User: How can a small protein grip a site made mostly of greasy side chains, with few polar groups to steer it? The target is MspA from Nocardia.

Target sequence: MTIQLTRLAASAALASAAIVAGAGQAAADPGSVAIDGNMQVLGMNVLHIDAQGTGDGPATGTYVASGRLGNMPLPVRVTGPVTCLTINGNTVSLIYPITTAEPVMMFAPDSMAIQITVTKGINGEPNRIGYGIPMPTTSFSGCQPGPTPLIFDGTIDIN

Starting minibinder: GLTVEADFEHINPEDARMAIAAVLFALIARANAPPGSVVPIRMVDGDREVDVELDGKTGRLRVRARGRDDDPDPAAAAELRAFLDELERQFN

A model of the two together, with the target as the first chain:
């Protein structure tokens, strides 16, 4: 009963109201990330990514990606909410279900999602990213960080 | 480098955008795969299809795009060709 779980998620909104009552959230807020930049493949910008998320496991946020070829924008765009966020030091993983895709992609109709991992560079090292291929949303068991083999030319703000 | 081979049939603007998206996904998937992997991407929507194959050992990118035969647009096919030419130029 998946729909009944959705109604239980609405009951979790009542628990969220209790969380709001504890909004003085004593020690720390849930973790957050904001990223804005270009993912590179073989030194070439191929996606511009603008995303933000807040959470610890379950998360909220937004993800927007658009296609590029170097500095040339392409008519390819994917958007969705961030629903999972894991922060381990300088490494952040997030999952976003695809809610809008231009062009419409065959894999999107069955609630496909993408996981990305970013690693914020330190000591002059570049930022890095790993970009997963679309998979059914139900195929994910959490969002533990994955490898980040690609250069991410931009900003990664972890709080 | 990258060597691009392409075959288009009855392309309209949506088909061209699908092919561009498939090529971008192939590049991304290649980046996540072991060196030398062959990356196939296939997108099918009724009579429309896009097949992309990127051979990681040779750098050969094959793009086949076939749209519906009731509304082809020569300008869309030209735009897709221009994108593939620029892709080949950028990676070489």
């Amino acid at each position: 009963m998946t729909i009944q779980l959705t109604r239980l998620a609405a009951s979790a909104a009542l628990a969220s109201a209790a969380i709001v009552a504890g909004a003085g959230q004593a020690a720390a807020d849930p973790g957050s990330v904001a990223i804005d930049g270009n993912m590179q493949v073989l030194g070439m910008n191929v996606l511009h990514i603008d995303a933000q998320g807040t959470g610890d496991g379950p998360a909220t946020g937004t993800y927007v990606a658009s296609g590029r070829l170097g500095n040339m924008p392409l008519p390819v765009r994917v958007t969705g909410p961030v629903t999972c966020l894991t922060i381990n030091g300088n490494t952040v993983s997030l999952i976003y279900p695809i809610t809008t895709a231009e062009p419409v992609m065959m894999f999107a109709p069955d609630s496909m999602a993408i996981q990305i991992t970013v690693t914020k560079g330190i000591n002059g090292e570049p930022n890095r990213i790993g970009y997963g291929i679309p998979m059914p949303t139900t195929s994910f068991s959490g969002c533990q960080p994955g490898p980040t083999p690609l250069i991410f030319d931009g900003t990664i703000d972890i709080n | 480098g990258l060597t691009v081979e392409a075959d288009f049939e009855h392309i309209n603007p949506e088909d061209a955008r699908m092919a561009i998206a498939a090529v971008l996904f192939a590049l991304i998937a290649r980046a996540n795969a072991p060196p030398g992997s062959v990356v196939p991407i296939r997108m099918v929507d009724g009579d429309r299809e896009v097949d992309v194959e990127l051979d990681g050992k040779t750098g050969r990118l094959r793009v086949r795009a076939r749209g519906r035969d009731d509304d082809p647009d020569p300008a869309a096919a030209a735009e897709l060709r221009a994108f593939l030419d620029e892709l080949e130029r950028q990676f070489n």

Expert: Such a surface calls for matching nonpolar shapes, with hydrogen bonds available from exposed backbone. The binder's first helix lies across the target's strands and loops, while its second meets target Leu42, Met44, Leu69 and Leu74. All structures and outcomes here are computed predictions, not assay results. Each trial alters the parent, the best binder so far.

User: Is binding lost with p.Gln90Met?

Expert: Yes, predicted binding declines. In the second helix, methionine keeps glutamine's contact with target Met44 and adds Leu69. However, the first helix loses touch with target Pro75 and Phe107, which may outweigh that gain.

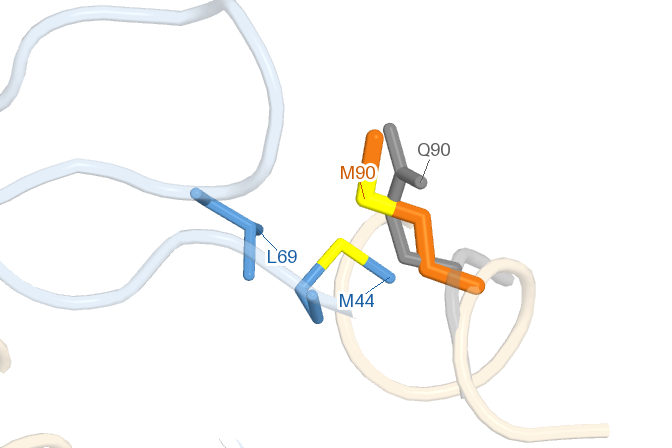
The replacement p.Gln90Met beside target Met44 and Leu69, with the old side chain gray, the new one orange and target residues blue. Only one of the repeated predictions is pictured each time, with dashes for its possible hydrogen bonds; the text counts only contacts that most of the models share.

User: How does p.Met18Leu stack up against the parent?

Expert: Roughly level in predicted binding. Either side chain rests on target Pro103 from the first helix, so the two hydrophobes seem interchangeable. The parent stays.

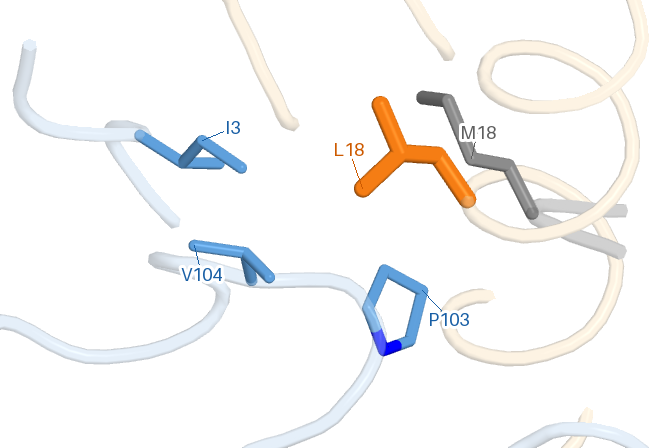
The replacement p.Met18Leu with target Ile3, Pro103 and Val104.

User: Would ordering p.Leu24Met with p.Ala31Val give me a better binder?

Expert: No, a worse one is predicted. In the first helix, Met24 keeps target Leu74 but trades Val76 for Val46. Val31 meets target Val41 and Leu150, as alanine does. Either larger shape may fit less well; the pair leaves that unresolved.

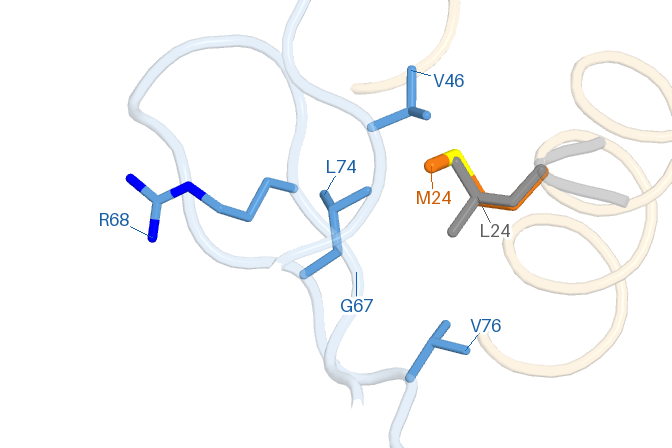
The replacement p.Leu24Met near target Val46, Leu74 and Val76.

User: Is p.Ala29Met likely to make the binder stickier?

Expert: No, it is modelled as less sticky. Alanine only grazes target Ile133, whereas methionine presses against Tyr131, Ile133 and Pro134. The binder shifts, gaining some contacts but losing others, including binder Leu24 against target Leu74. The bulk probably displaces the first helix.

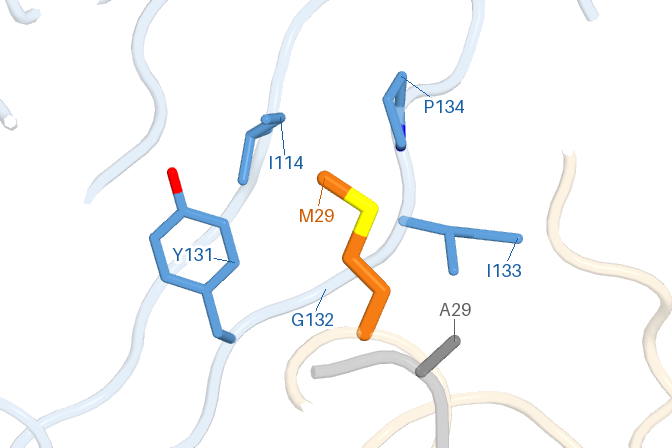
The replacement p.Ala29Met beside target Tyr131, Ile133 and Pro134.

User: What happens to affinity with p.Glu86Gln?

Expert: Predicted affinity falls. This second-helix residue loses its charge yet still lies against target Leu69, so the contacts don't explain the drop.

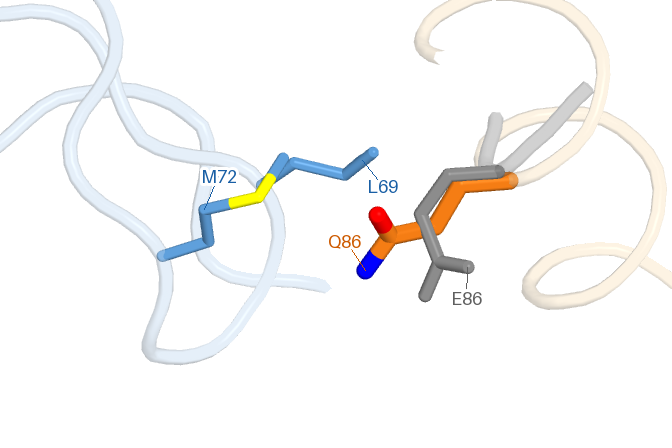
The replacement p.Glu86Gln with target Leu69 and Met72.

User: Categorise p.Ala29Pro: affinity-enhancing, reducing or neutral?

Expert: Strongly affinity-reducing, as predicted. Proline meets target Leu150 instead of brushing Ile133, and the binder moves. Its Ile28 leaves target Leu47, and its Asn32 loses a hydrogen bond to the target's Tyr131 backbone. Proline lacks the amide hydrogen a helix needs, so it may distort this stretch.

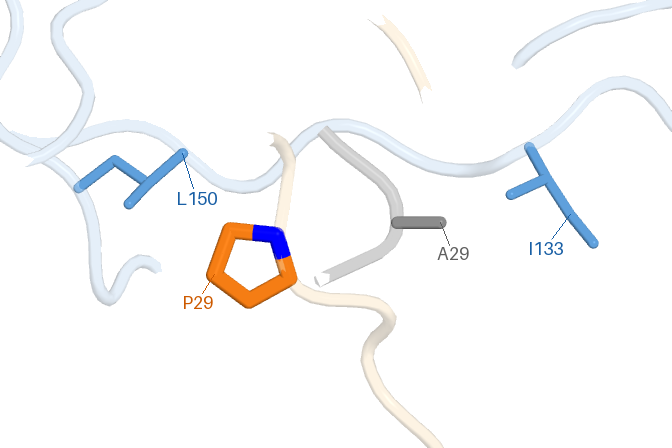
The replacement p.Ala29Pro with target Ile133 and Leu150.

User: Is binding lost with p.Arg17Asp plus p.Pro40Arg?

Expert: No, predicted binding improves, and this becomes the parent. Asp17, in the first helix, touches target Pro75 and Pro103 just as arginine does. Position 40, in the second strand, has no lasting target contact either way. Altered charge or a more regular strand might help, but the contacts give no explanation, and neither replacement can take sole credit.

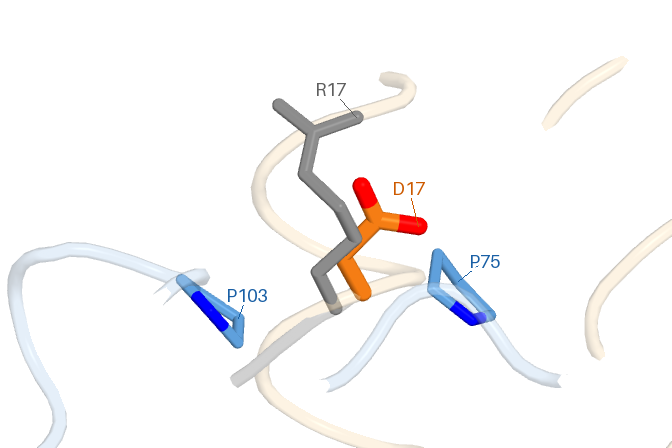
The replacement p.Arg17Asp beside target Pro75 and Pro103.

User: How does p.Ile28Leu with p.Glu86Phe compare with the parent?

Expert: Far behind in predicted binding. Leu28 retains isoleucine's target partners, Met39, Leu47 and Tyr131, while Phe86 keeps target Leu69 and adds Met72. Altered branching could spoil the fit at 28. Losing glutamate could also matter, as with p.Glu86Gln, but this trial cannot separate the two.

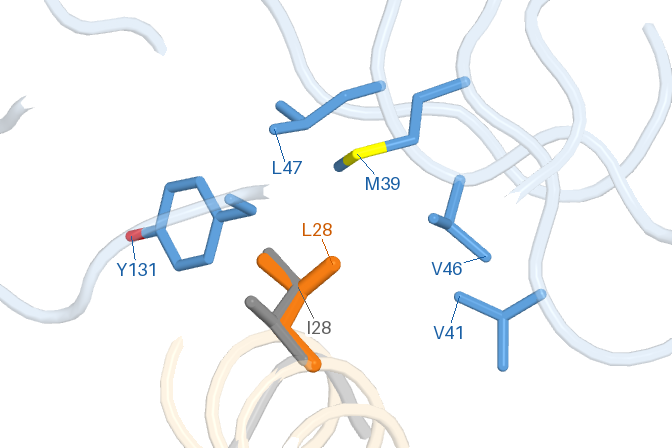
The replacement p.Ile28Leu among target Met39, Leu47 and Tyr131.

User: Would ordering p.Asn32Gln give me a better binder?

Expert: Yes, a better one is predicted, and it becomes the parent. Glutamine preserves the hydrogen bond to the target's Tyr131 backbone and also nestles against Tyr131, Pro149 and Leu150. Binder Leu24 and Ile28 gain target Val46, and binder Phe25 gains Tyr131, though binder Ala31 loses Leu150. The extra methylene apparently lets the amide bond and pack at once.

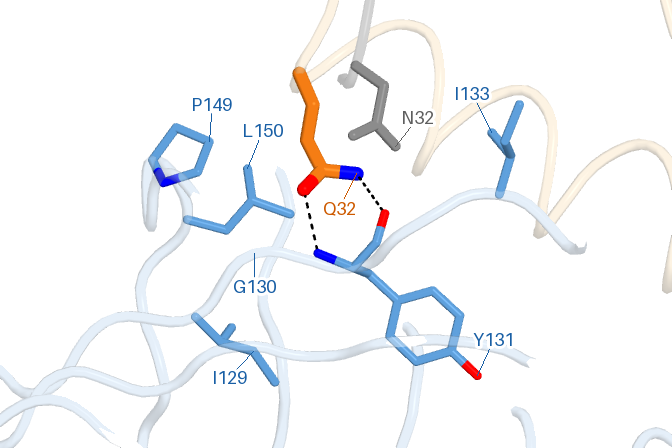
The replacement p.Asn32Gln beside target Tyr131, Pro149 and Leu150.

User: Is p.Ile20Thr likely to make it stickier?

Expert: No, predicted binding is about unchanged, so the parent stays. The smaller, more polar threonine keeps target Leu74 but loses Pro75. Binder Leu24 and Met43 pick up target Gly67 and Met106 respectively, perhaps compensating.

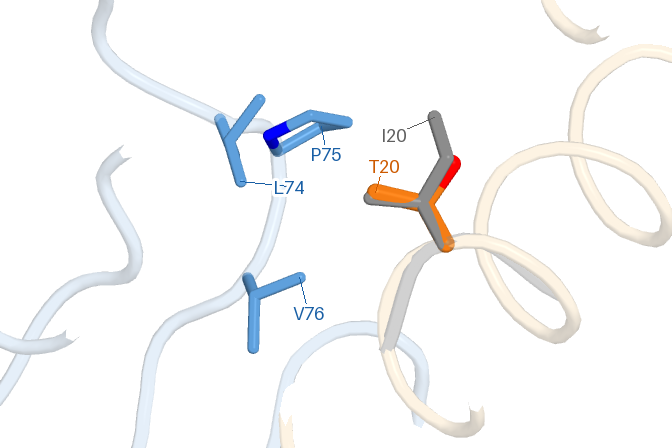
The replacement p.Ile20Thr near target Leu74, Pro75 and Val76, with the old binder overlaid on the new pose.

User: What happens to affinity with p.Leu24Arg and p.Phe91Met?

Expert: Predicted affinity falls steeply. Arg24 gives up leucine's packing against target Val46, Leu74 and Val76 for a hydrogen bond to the Val46 backbone. In the second helix, Met91 keeps target Leu42 and Met44 but loses Val41. First-helix contacts rearrange, and binder Glu14 gains a salt bridge to target Arg7. Placing charge in a greasy patch is a plausible cause, though the replacements aren't separated.

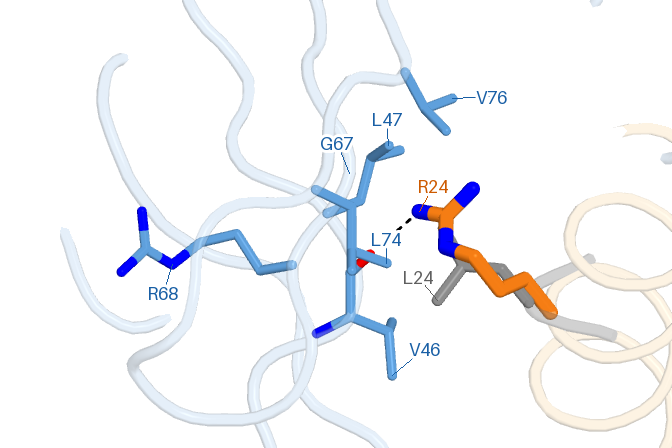
The replacement p.Leu24Arg among target Val46, Leu74 and Val76.

User: Which category fits p.Leu24Val with p.Leu87Ile?

Expert: Affinity-neutral by prediction, leaving the parent in place. Val24 loses target Val76 and only skims Val46 and Leu74. Ile87 keeps leucine's contact with target Leu69, and binder Met43 gains target Met106. A smaller hydrophobe at 24 seems tolerable, at least in this pairing.

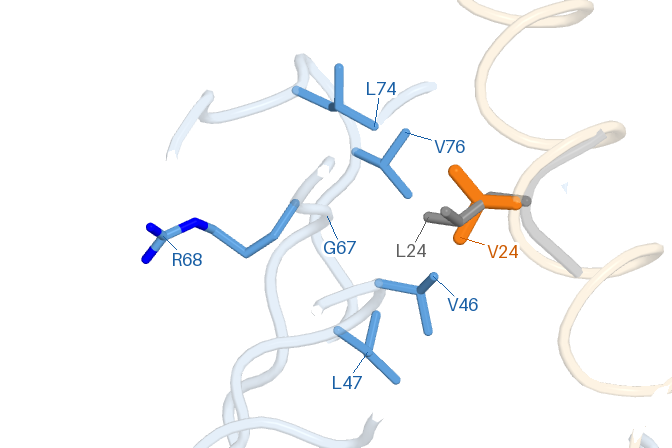
The replacement p.Leu24Val near target Val46, Leu74 and Val76.

User: Is binding lost with p.Asp45Gln?

Expert: No, predicted binding is preserved, and the parent stays. This second-strand residue loses its contact with target Met105, while binder Met43 reaches target Met106. Aspartate's contact seems dispensable.

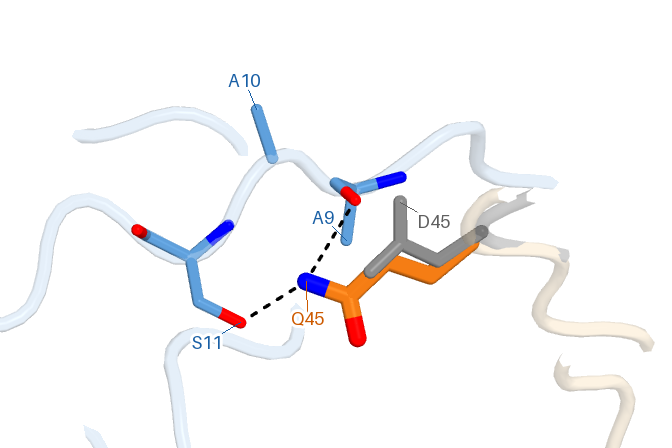
The replacement p.Asp45Gln with target Ala9, Ala10 and Ser11, the old binder overlaid on the new pose.

User: How does p.Arg48Lys stack up?

Expert: Roughly level in predicted binding, so it isn't kept. The third strand retains its positive charge, and neither side chain touches the target consistently. Binder Met43 again meets target Met106, without evident benefit.

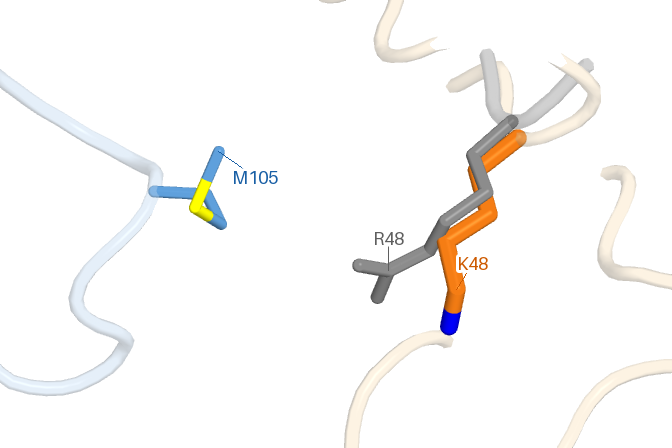
The replacement p.Arg48Lys with target Met105.

User: Would ordering p.Gln32Asn with p.Gln90Glu give me a better binder?

Expert: No, a worse one is predicted. Asn32 keeps the backbone hydrogen bond but no longer packs against target Tyr131, Pro149 or Leu150. Binder Phe25 loses target Met106 and Tyr131, although binder Ala31 regains Leu150. Glu90 still touches target Met44. Undoing the earlier gain at 32 probably contributes; the new charge's effect is unknown.

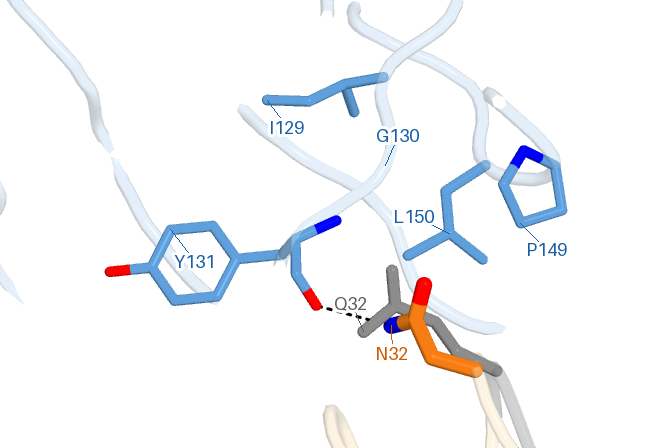
The replacement p.Gln32Asn beside target Tyr131, Pro149 and Leu150.

User: Is p.Phe91Leu likely to make it stickier?

Expert: No, predicted binding holds about steady, and the parent stays. Leucine keeps target Leu42 and Met44 but loses Val41. Among possible compensations, binder Leu87 gains target Met44, and binder Gln90 hydrogen-bonds to the target's Leu69 backbone. An aromatic ring appears unnecessary here.

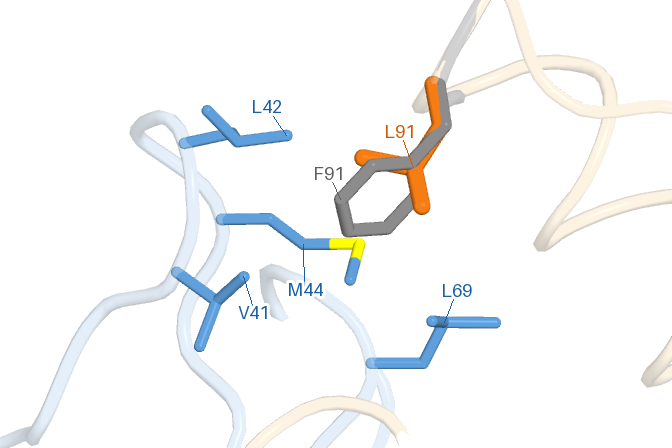
The replacement p.Phe91Leu near target Val41, Leu42 and Met44.

User: Which design comes out best?

Expert: The one carrying p.Arg17Asp, p.Pro40Arg and p.Asn32Gln. Its predicted binding is far better than the starting binder's, and the interface is modelled with confidence.

Final sequence: GLTVEADFEHINPEDADMAIAAVLFALIARAQAPPGSVVRIRMVDGDREVDVELDGKTGRLRVRARGRDDDPDPAAAAELRAFLDELERQFN

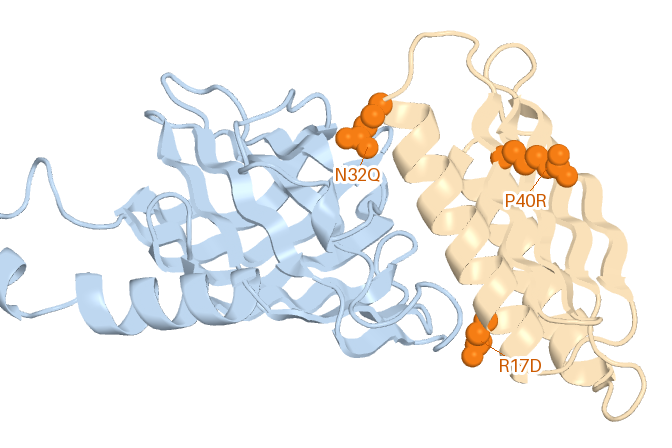
The final complex, with the target pale blue, the binder pale orange and the side chains that differ from the start as orange spheres.

User: What does this target want from a binder?

Expert: The predictions favor a nonpolar face on the first helix: binder Ala21 and Leu24 over target Val76, Phe25 against Met106 and Tyr131, and Ile28 against Met39, Val46, Leu47 and Tyr131. Beside that face they favor binder Gln32, which combines a backbone hydrogen bond with packing. Asp17 and Arg40 are supported only together.

On the second helix, binder Phe83 and Leu87 cover target Leu69, and Phe91 or leucine covers target Leu42 and Met44. Glu86 and Gln90 are preferred to the alternatives tried. Binder positions 18, 20, 45 and 48 accept the modest changes tested.

The predictions argue against bulk or proline at binder position 29 and, less certainly because they come in pairs, against arginine or methionine at 24, leucine at 28 and valine at 31. Even on this greasy site, extra hydrophobic contact does not by itself improve predicted binding.